Scientist: The target is a phospholipase A2 from jawed vertebrates: YQKSHERVFLFVCLFLMGAVEASDNPRAVWQFRKMILCTLPNSDPVKDFNDYGCYCGIGGSGTPVDEVDRCCETHDRCYRTAKKMKECNRILDNPYTELYSYKCSGNKITCSSKNNACEKFICECDRRGAMCFATAQYNDKYKDLNTSKYCK

The starting nanobody, numbered sequentially rather than by an antibody scheme, is: QVQLQESGGGLVQAGGSLRLSCAASERIFSLYPIGWFRQAPGREREFLAQISIVGGVTYYAESVKDRTTISRDNAKNTVYLEMNNLNADDTGIYFCAASARPLSSNPDRFDYWGQGTQVTVSS

Predicted complex (target, then binder):
């Protein structure tokens, strides 16, 4: 069992004030951003993916504009499925808790077999998302896209 | 210290092939997706290809994708660019570069650059 709250979550949360939107998309934003560094260790997940295309960031509507945006849409959908799972009821309401156990080794992400059904599902959502970002082409023109104009 | 070093340039006959090597430091090779650009005299640097660290996923500029291959050799910390059916428009300085960011064709996203190797295609 690798669920751990031993880290000082609160200080990290306050440091990421730009993640106020994370209250609408709970705790997975935390752990997912950490997991992205396994496959893109020198990226800045907040700056690179927090406001991109139609689906990367708060909310999401319209047709994804490229592969990175499709990564985000798929990840959002995975989380919506998790919110409907009985095993996950209420667990996704706390934006600052690490939910699951995983290991990063040589840029490879392995979700722990000791995760329960909900944790395993959420970990796999995040793993697929991190792998998706590592292989998708990033287009600077979609950073900070005007979603009210282009995401209908 | 030298982070990226190109080799394999020189004079090539039209219709021929080239194989360029980008030797990278262990740190750069393991942490930064590596790609290739070229620059003809008086022109801006042109993206050719990039390969991801994870899964070896390749991306090519449309103009060269049908005759170009990028690959990694993990034992040698080296990325290769192979290009076939060369013509005079392929003449220029070829650079390998490494990006701290997701895969990108934008040269401004690349933080490390080699010194470049000249390729000249004769008719």
């Amino acid at each position: 069992y690798q669920k751990s709250h031993e880290r000082v979550f609160l200080f990290v949360c306050l440091f990421l004030m730009g993640a106020v939107e994370a209250s609408d998309n709970p705790r997975a934003v935390w752990q997912f951003r950490k997991m992205i560094l396994c496959t893109l260790p020198n990226s800045d997940p907040v700056k690179d993916f927090n406001d991109y295309g139609c689906y990367c960031g708060i909310g999401g509507s319209g047709t994804p504009v490229d592969e990175v945006d499709r990564c985000c849409e798929t990840h959002d959908r995975c989380y919506r499925t998790a919110k409907k799972m009985k095993e996950c009821n209420r667990i996704l309401d706390n934006p600052y808790t690490e939910l699951y156990s995983y290991k990063c080794s040589g840029n490879k992400i392995t979700c722990s077999s000791k995760n329960n059904a909900c944790e395993k599902f959420i970990c796999e959502c995040d793993r697929r998302g991190a792998m998706c970002f590592a292989t998708a082409q990033y287009n600077d023109k979609y950073k900070d896209l005007n979603t009210s104009k282009y995401c209908k | 210290q030298v982070q990226l070093q190109e080799s394999g340039g020189g004079l090539v006959q039209a219709g021929g092939s080239l194989r360029l090597s980008c030797a990278a430091s262990e740190r750069i090779f393991s942490l930064y997706p590596i790609g290739w650009f070229r620059q003809a005299p008086g022109r801006e640097r042109e993206f050719l290809a990039q390969i991801s660290i994870v899964g070896g996923v390749t991306y090519y500029a449309e103009s060269v994708k049908d005759r170009t291959t990028i690959s990694r050799d993990n034992a040698k910390n080296t990325v290769y660019l192979e290009m076939n059916n060369l013509n005079a428009d392929d003449t220029g300085i070829y650079f390998c570069a490494a990006s701290a960011r997701p895969l990108s064709s934008n040269p401004d996203r690349f933080d490390y650059w080699g010194q470049g190797t000249q390729v000249t295609v004769s008719s």

How does it sit?

Colleague: The model cannot place it confidently. Every structure and binding effect here is a computed prediction, not a measurement. Each candidate is built on the reference, the best design so far, and replaces it only by improving on it.

Scientist: What does Y59->H do, in the nanobody's CDR2?

Colleague: Without a pose, Y59 has no assignable contacts. The candidate scores far above the start and becomes the reference. H59 hydrogen-bonds to the backbone of target T135 and rests against Q137. The smaller ring probably fits a polar spot that tyrosine cannot.

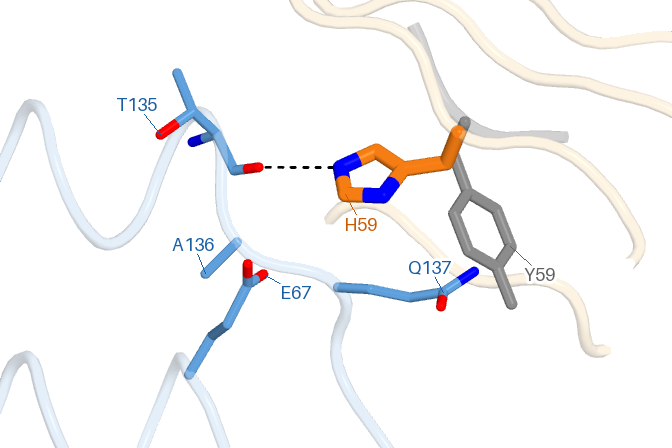
Y59->H near target T135, A136 and Q137, with the old side chain gray, the new one orange and target residues blue. These views use one predicted model apiece and draw its polar contacts as dashes; the discussion ignores those that don't recur across predictions.

Scientist: And V54->T, where the CDR2 valine lies against target T39, M131 and A134?

Colleague: Predicted affinity is far lower, with no reliable pose. The two residues are similar in shape, so the likely cost is burying a hydroxyl in a largely nonpolar patch.

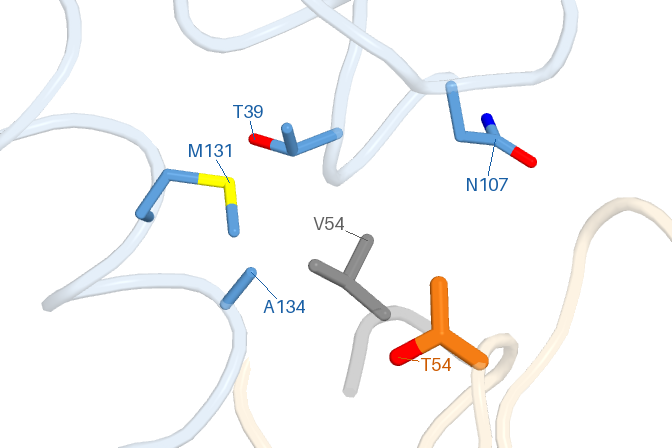
V54->T, overlaid on the earlier design's pose, with target T39, N107, M131 and A134.

Scientist: In CDR1, Y32 touches and hydrogen-bonds to target N42. What about Y32->H?

Colleague: It scores below the reference. Histidine keeps those interactions, while binder S52 meets target T135 and binder R101 forms a salt bridge with target D48. These contacts don't explain the decline.

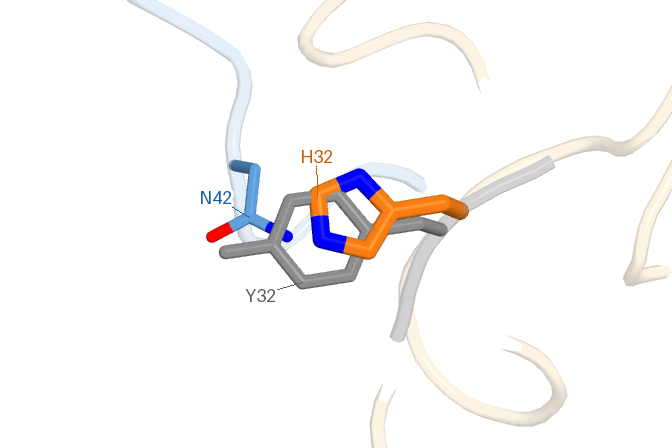
Y32->H beside target N42.

Scientist: Take L31->G in CDR1 with G55->E in CDR2. L31's backbone hydrogen-bonds to target N42, and G55 has no lasting contact.

Colleague: The pair is predicted to be helpful and makes the new reference. G31 keeps the bond, which needs no side chain. E55 lies against target M131, and S52 against T135. Broader contact may help, but neither substitution can take the credit alone.

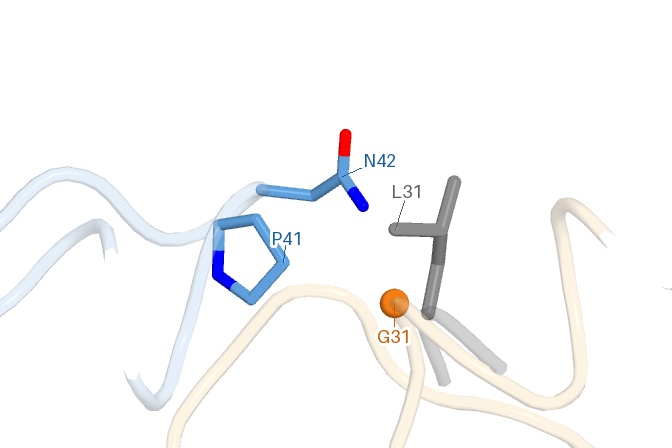
L31->G near target P41 and N42.

Scientist: P102 in CDR3 nestles among target L40, D48, F49 and Y138. How does P102->V fare?

Colleague: It is much less likely to bind, by the model. Valine keeps only D48 and Y138. Binder I53 reaches target P41, but S52, E55 and A100 lose packing contacts. Removing proline's constraint may shift how the loops sit in this design.

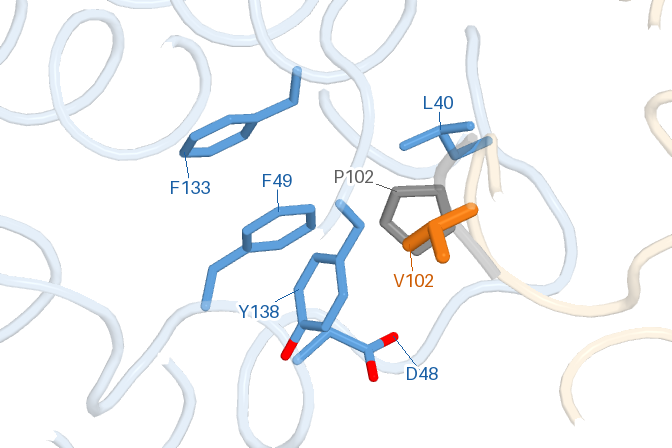
P102->V among target L40, D48, F49, F133 and Y138.

Scientist: What about S105->W, at a CDR3 serine that only grazes target Q137?

Colleague: That is predicted to be very harmful, and the pose becomes uncertain. There may be no room for such a large ring.

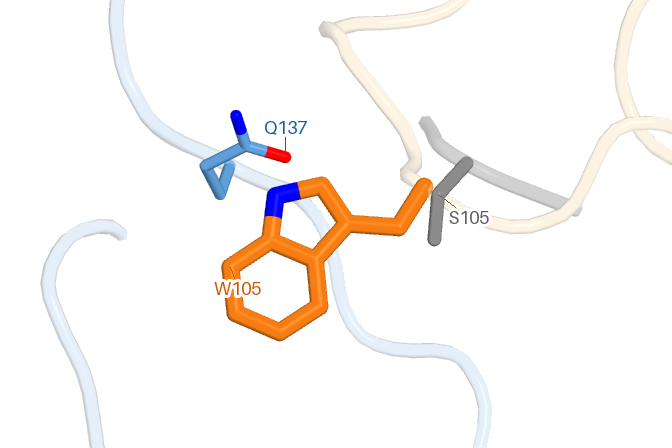
S105->W near target Q137.

Scientist: CDR3's R109 lies against target D140 and forms a salt bridge with it. What happens with R109->Y?

Colleague: Predicted affinity is lower. Tyrosine still touches D140, but the bridge is gone, as is binder N106's hydrogen bond to D140. Binder R101 also comes near the like-charged target K143. The aspartate probably prefers a positive partner.

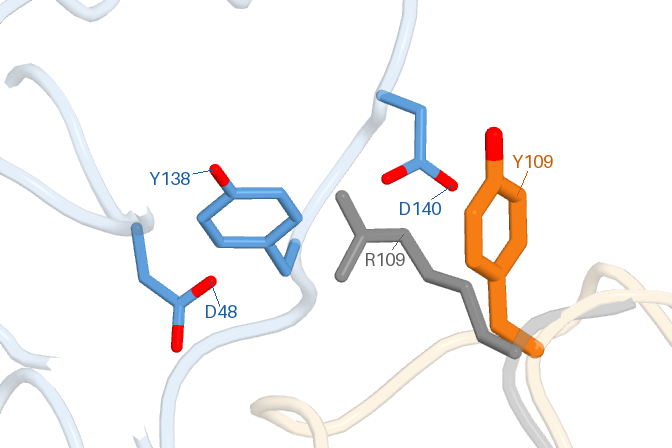
R109->Y with target D48, Y138 and D140.

Scientist: Consider A100->N with S104->I, both in CDR3. A100 touches target N42 and shares a backbone hydrogen bond with S43, while S104 brushes Q137, Y138 and D140.

Colleague: The candidate scores far below the reference and has no dependable pose. Either larger side chain could crowd the loop; their effects can't be separated.

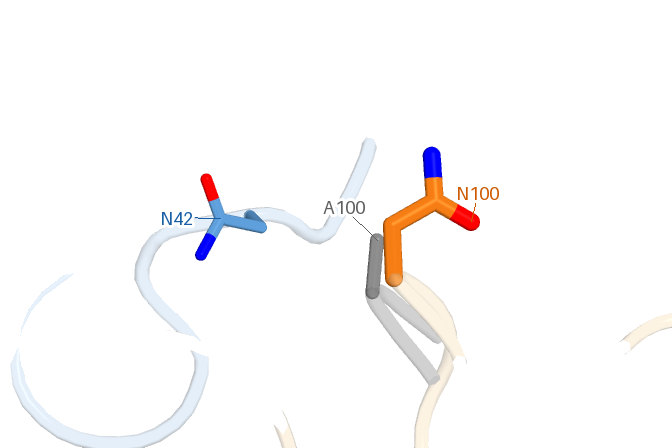
A100->N beside target N42.

Scientist: And S30->V with S104->N? CDR1's S30 skims target P41 and N107, and S104 has those same light contacts.

Colleague: Binding is far less likely, by the model, which again cannot place the nanobody. Lightly touching serines may still matter to loop shape, though either substitution could be responsible.

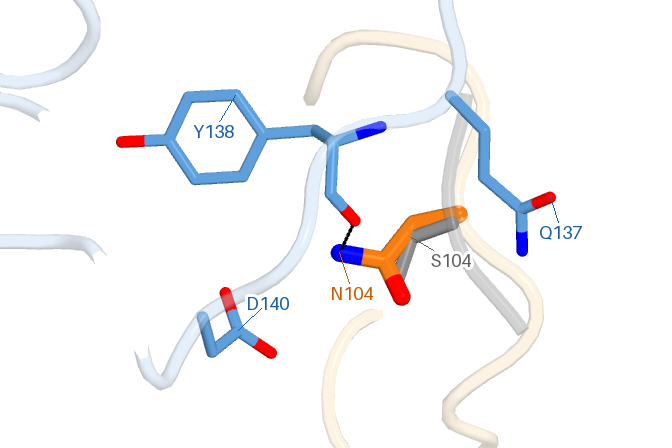
S104->N near target Q137, Y138 and D140.

Scientist: What of A100->T alone, at the alanine that meets target N42 and S43?

Colleague: It is predicted to be harmless, but no better, so alanine stays. Threonine only brushes those residues, without the backbone bond. A small increase in size seems tolerable.

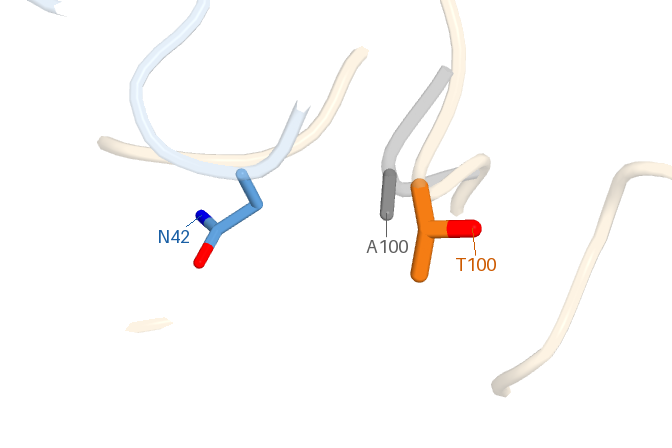
A100->T beside target N42.

Scientist: Suppose G31->L and H59->Y restore the starting residues. G31's backbone bonds to target N42, while H59 bonds to T135's backbone and to Q137, which it also leans on.

Colleague: Predicted affinity falls sharply, and no confident pose remains. Losing histidine is the likelier cause, since L31 allows a pose in the earlier design carrying H59.

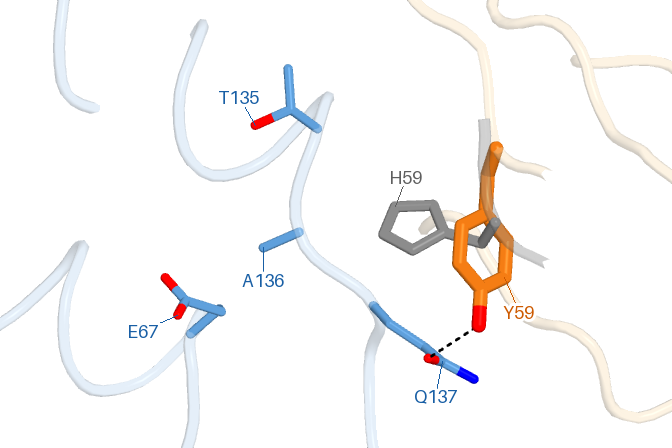
H59->Y near target T135, A136 and Q137.

Scientist: How about P33->R with S104->T? CDR1's P33 has no steady contact, and S104 lightly touches target Q137, Y138 and D140.

Colleague: Together they score below the reference. R33 finds no stable partner, and T104 grazes only Y138. Binder I53 and L103 gain packing, but S52 and E55 lose theirs, and H59 loses its bond to T135. That loosening of CDR2 may be the cost, whichever substitution causes it.

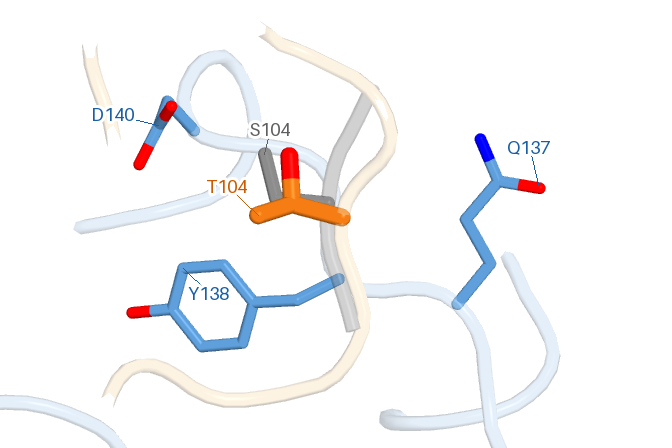
S104->T near target Q137, Y138 and D140.

Scientist: Now pair V57->Q with P102->V. CDR2's V57 rests on target T135, and P102 on L40, D48, F49 and Y138.

Colleague: This candidate is more likely to bind, by the model, and becomes the reference. Q57 stays on T135, and V102 keeps all but L40. Binder I53, H59 and R101 gain packing on target P41, A136 and S43 respectively, while S52 and A100 lose some. Since P102->V alone scores far below the same reference, Q57 makes the difference in this pairing. Its longer, polar side chain may suit the T135 surface, though the contacts don't show how.

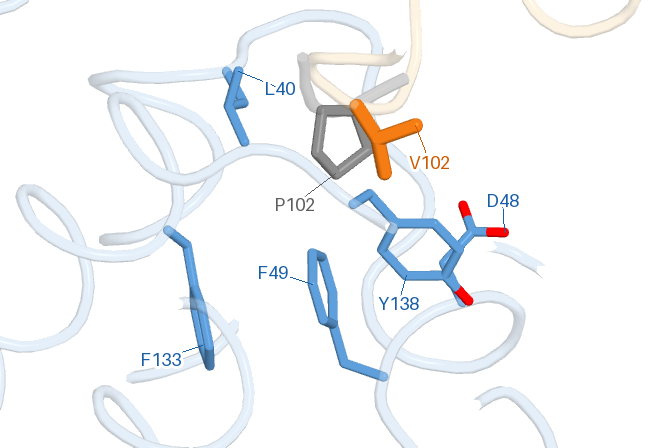
P102->V among target L40, D48, F49, F133 and Y138.

Scientist: What about G56->D, at a CDR2 glycine with no lasting target contact?

Colleague: Predicted affinity is higher, so it joins the reference. D56 has no steady contact either. Binder S52 regains target T135, and V54 leaves A134. The effect may be indirect, perhaps through a less flexible loop.

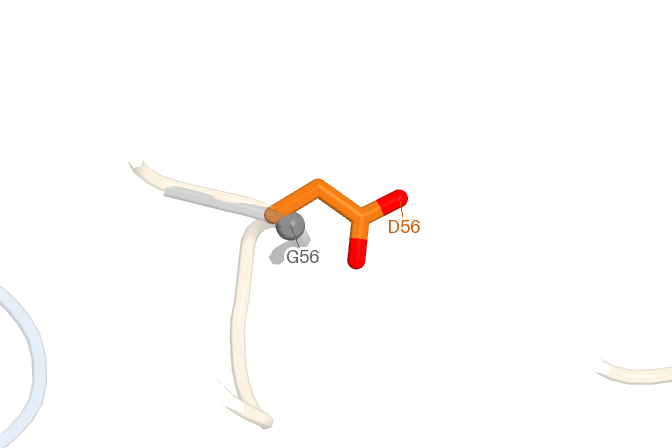
G56->D, with no target residue close enough to draw.

Scientist: CDR3's R101 touches target S43 and forms a salt bridge with D48, but sits near the positive K47. What does R101->E do?

Colleague: It is predicted to be strongly harmful, leaving no trustworthy pose. Glutamate might suit K47, but trading attraction to D48 for repulsion probably matters more.

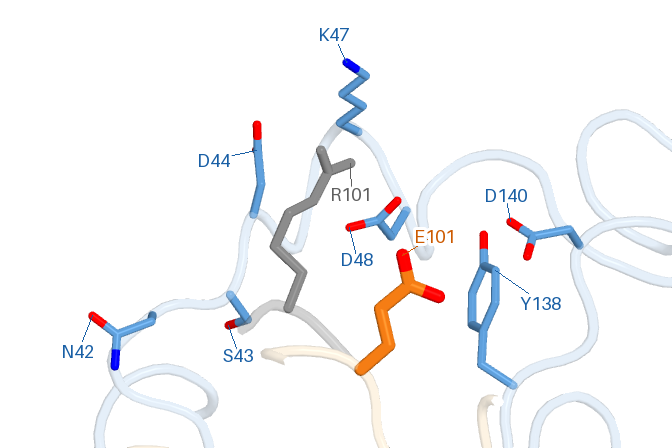
R101->E, overlaid on the earlier design's pose, near target S43, D44, K47 and D48.

Scientist: And A100->F, with the alanine now only brushing target N42 and S43?

Colleague: It scores far below the reference. Phenylalanine merely grazes N42, which binder R101 now contacts. A position that tolerates threonine apparently struggles with a bulky ring.

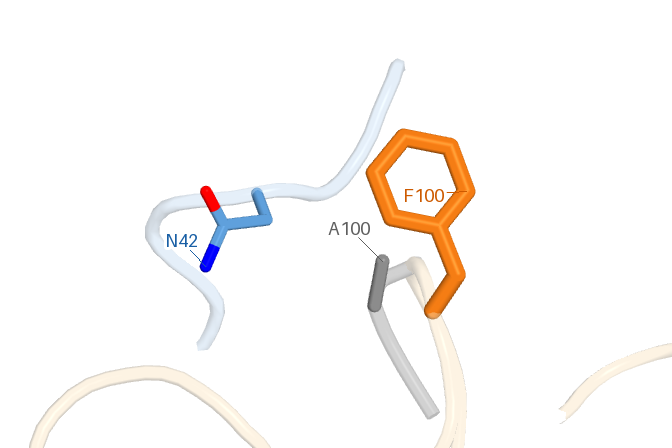
A100->F beside target N42.

Scientist: What about S52->G with N106->D? CDR2's S52 rests on target T135, and CDR3's N106 hydrogen-bonds to D140.

Colleague: Predicted affinity is much lower, and the pose is no longer confident. Aspartate would put a negative charge beside D140, and glycine removes a side chain from T135. Either or both could be responsible.

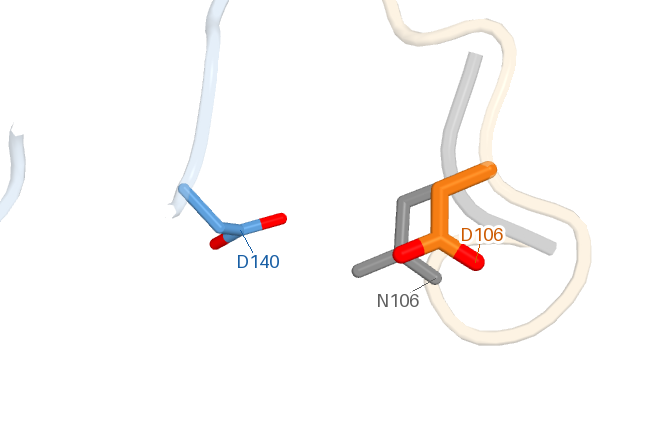
N106->D beside target D140.

Scientist: Which design comes out best overall?

Colleague: The one carrying L31->G, G55->E, G56->D, V57->Q, Y59->H and P102->V. It has a confident predicted interface and scores far above the start: QVQLQESGGGLVQAGGSLRLSCAASERIFSGYPIGWFRQAPGREREFLAQISIVEDQTHYAESVKDRTTISRDNAKNTVYLEMNNLNADDTGIYFCAASARVLSSNPDRFDYWGQGTQVTVSS

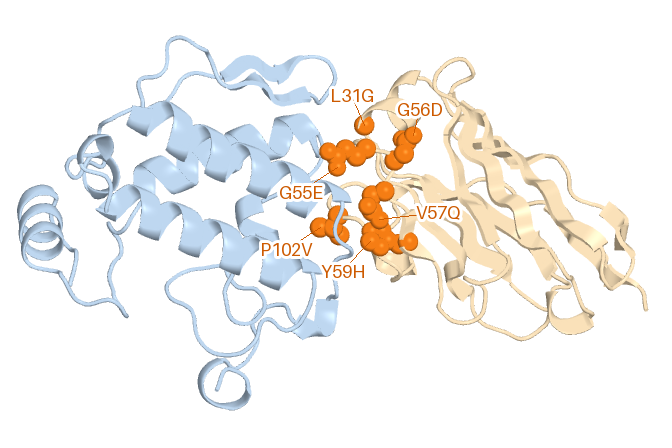
The final complex, with the target pale blue, the binder pale orange and side chains that differ from the start as orange spheres.

Scientist: So what does this target want from a binder?

Colleague: The predictions favor histidine at binder position 59, bonding to target T135's backbone, and nonpolar V54 against T39 and M131. Target D48 and D140 call for positive or hydrogen-bonding partners, supplied by R101, R109 and N106. Binder L103 adds a backbone bond to target Y138, while Y32 and the backbone of G31 hold N42. Aspartate is favored at 56 and a small residue at 100, and valine at 102 is supported only alongside Q57.

They argue against tyrosine at 59 or 109, histidine at 32, a hydroxyl at 54, large rings at 100 or 105, and negative charge facing D48 or, less certainly, D140. Keeping S104 is prudent, though every replacement comes paired with another substitution.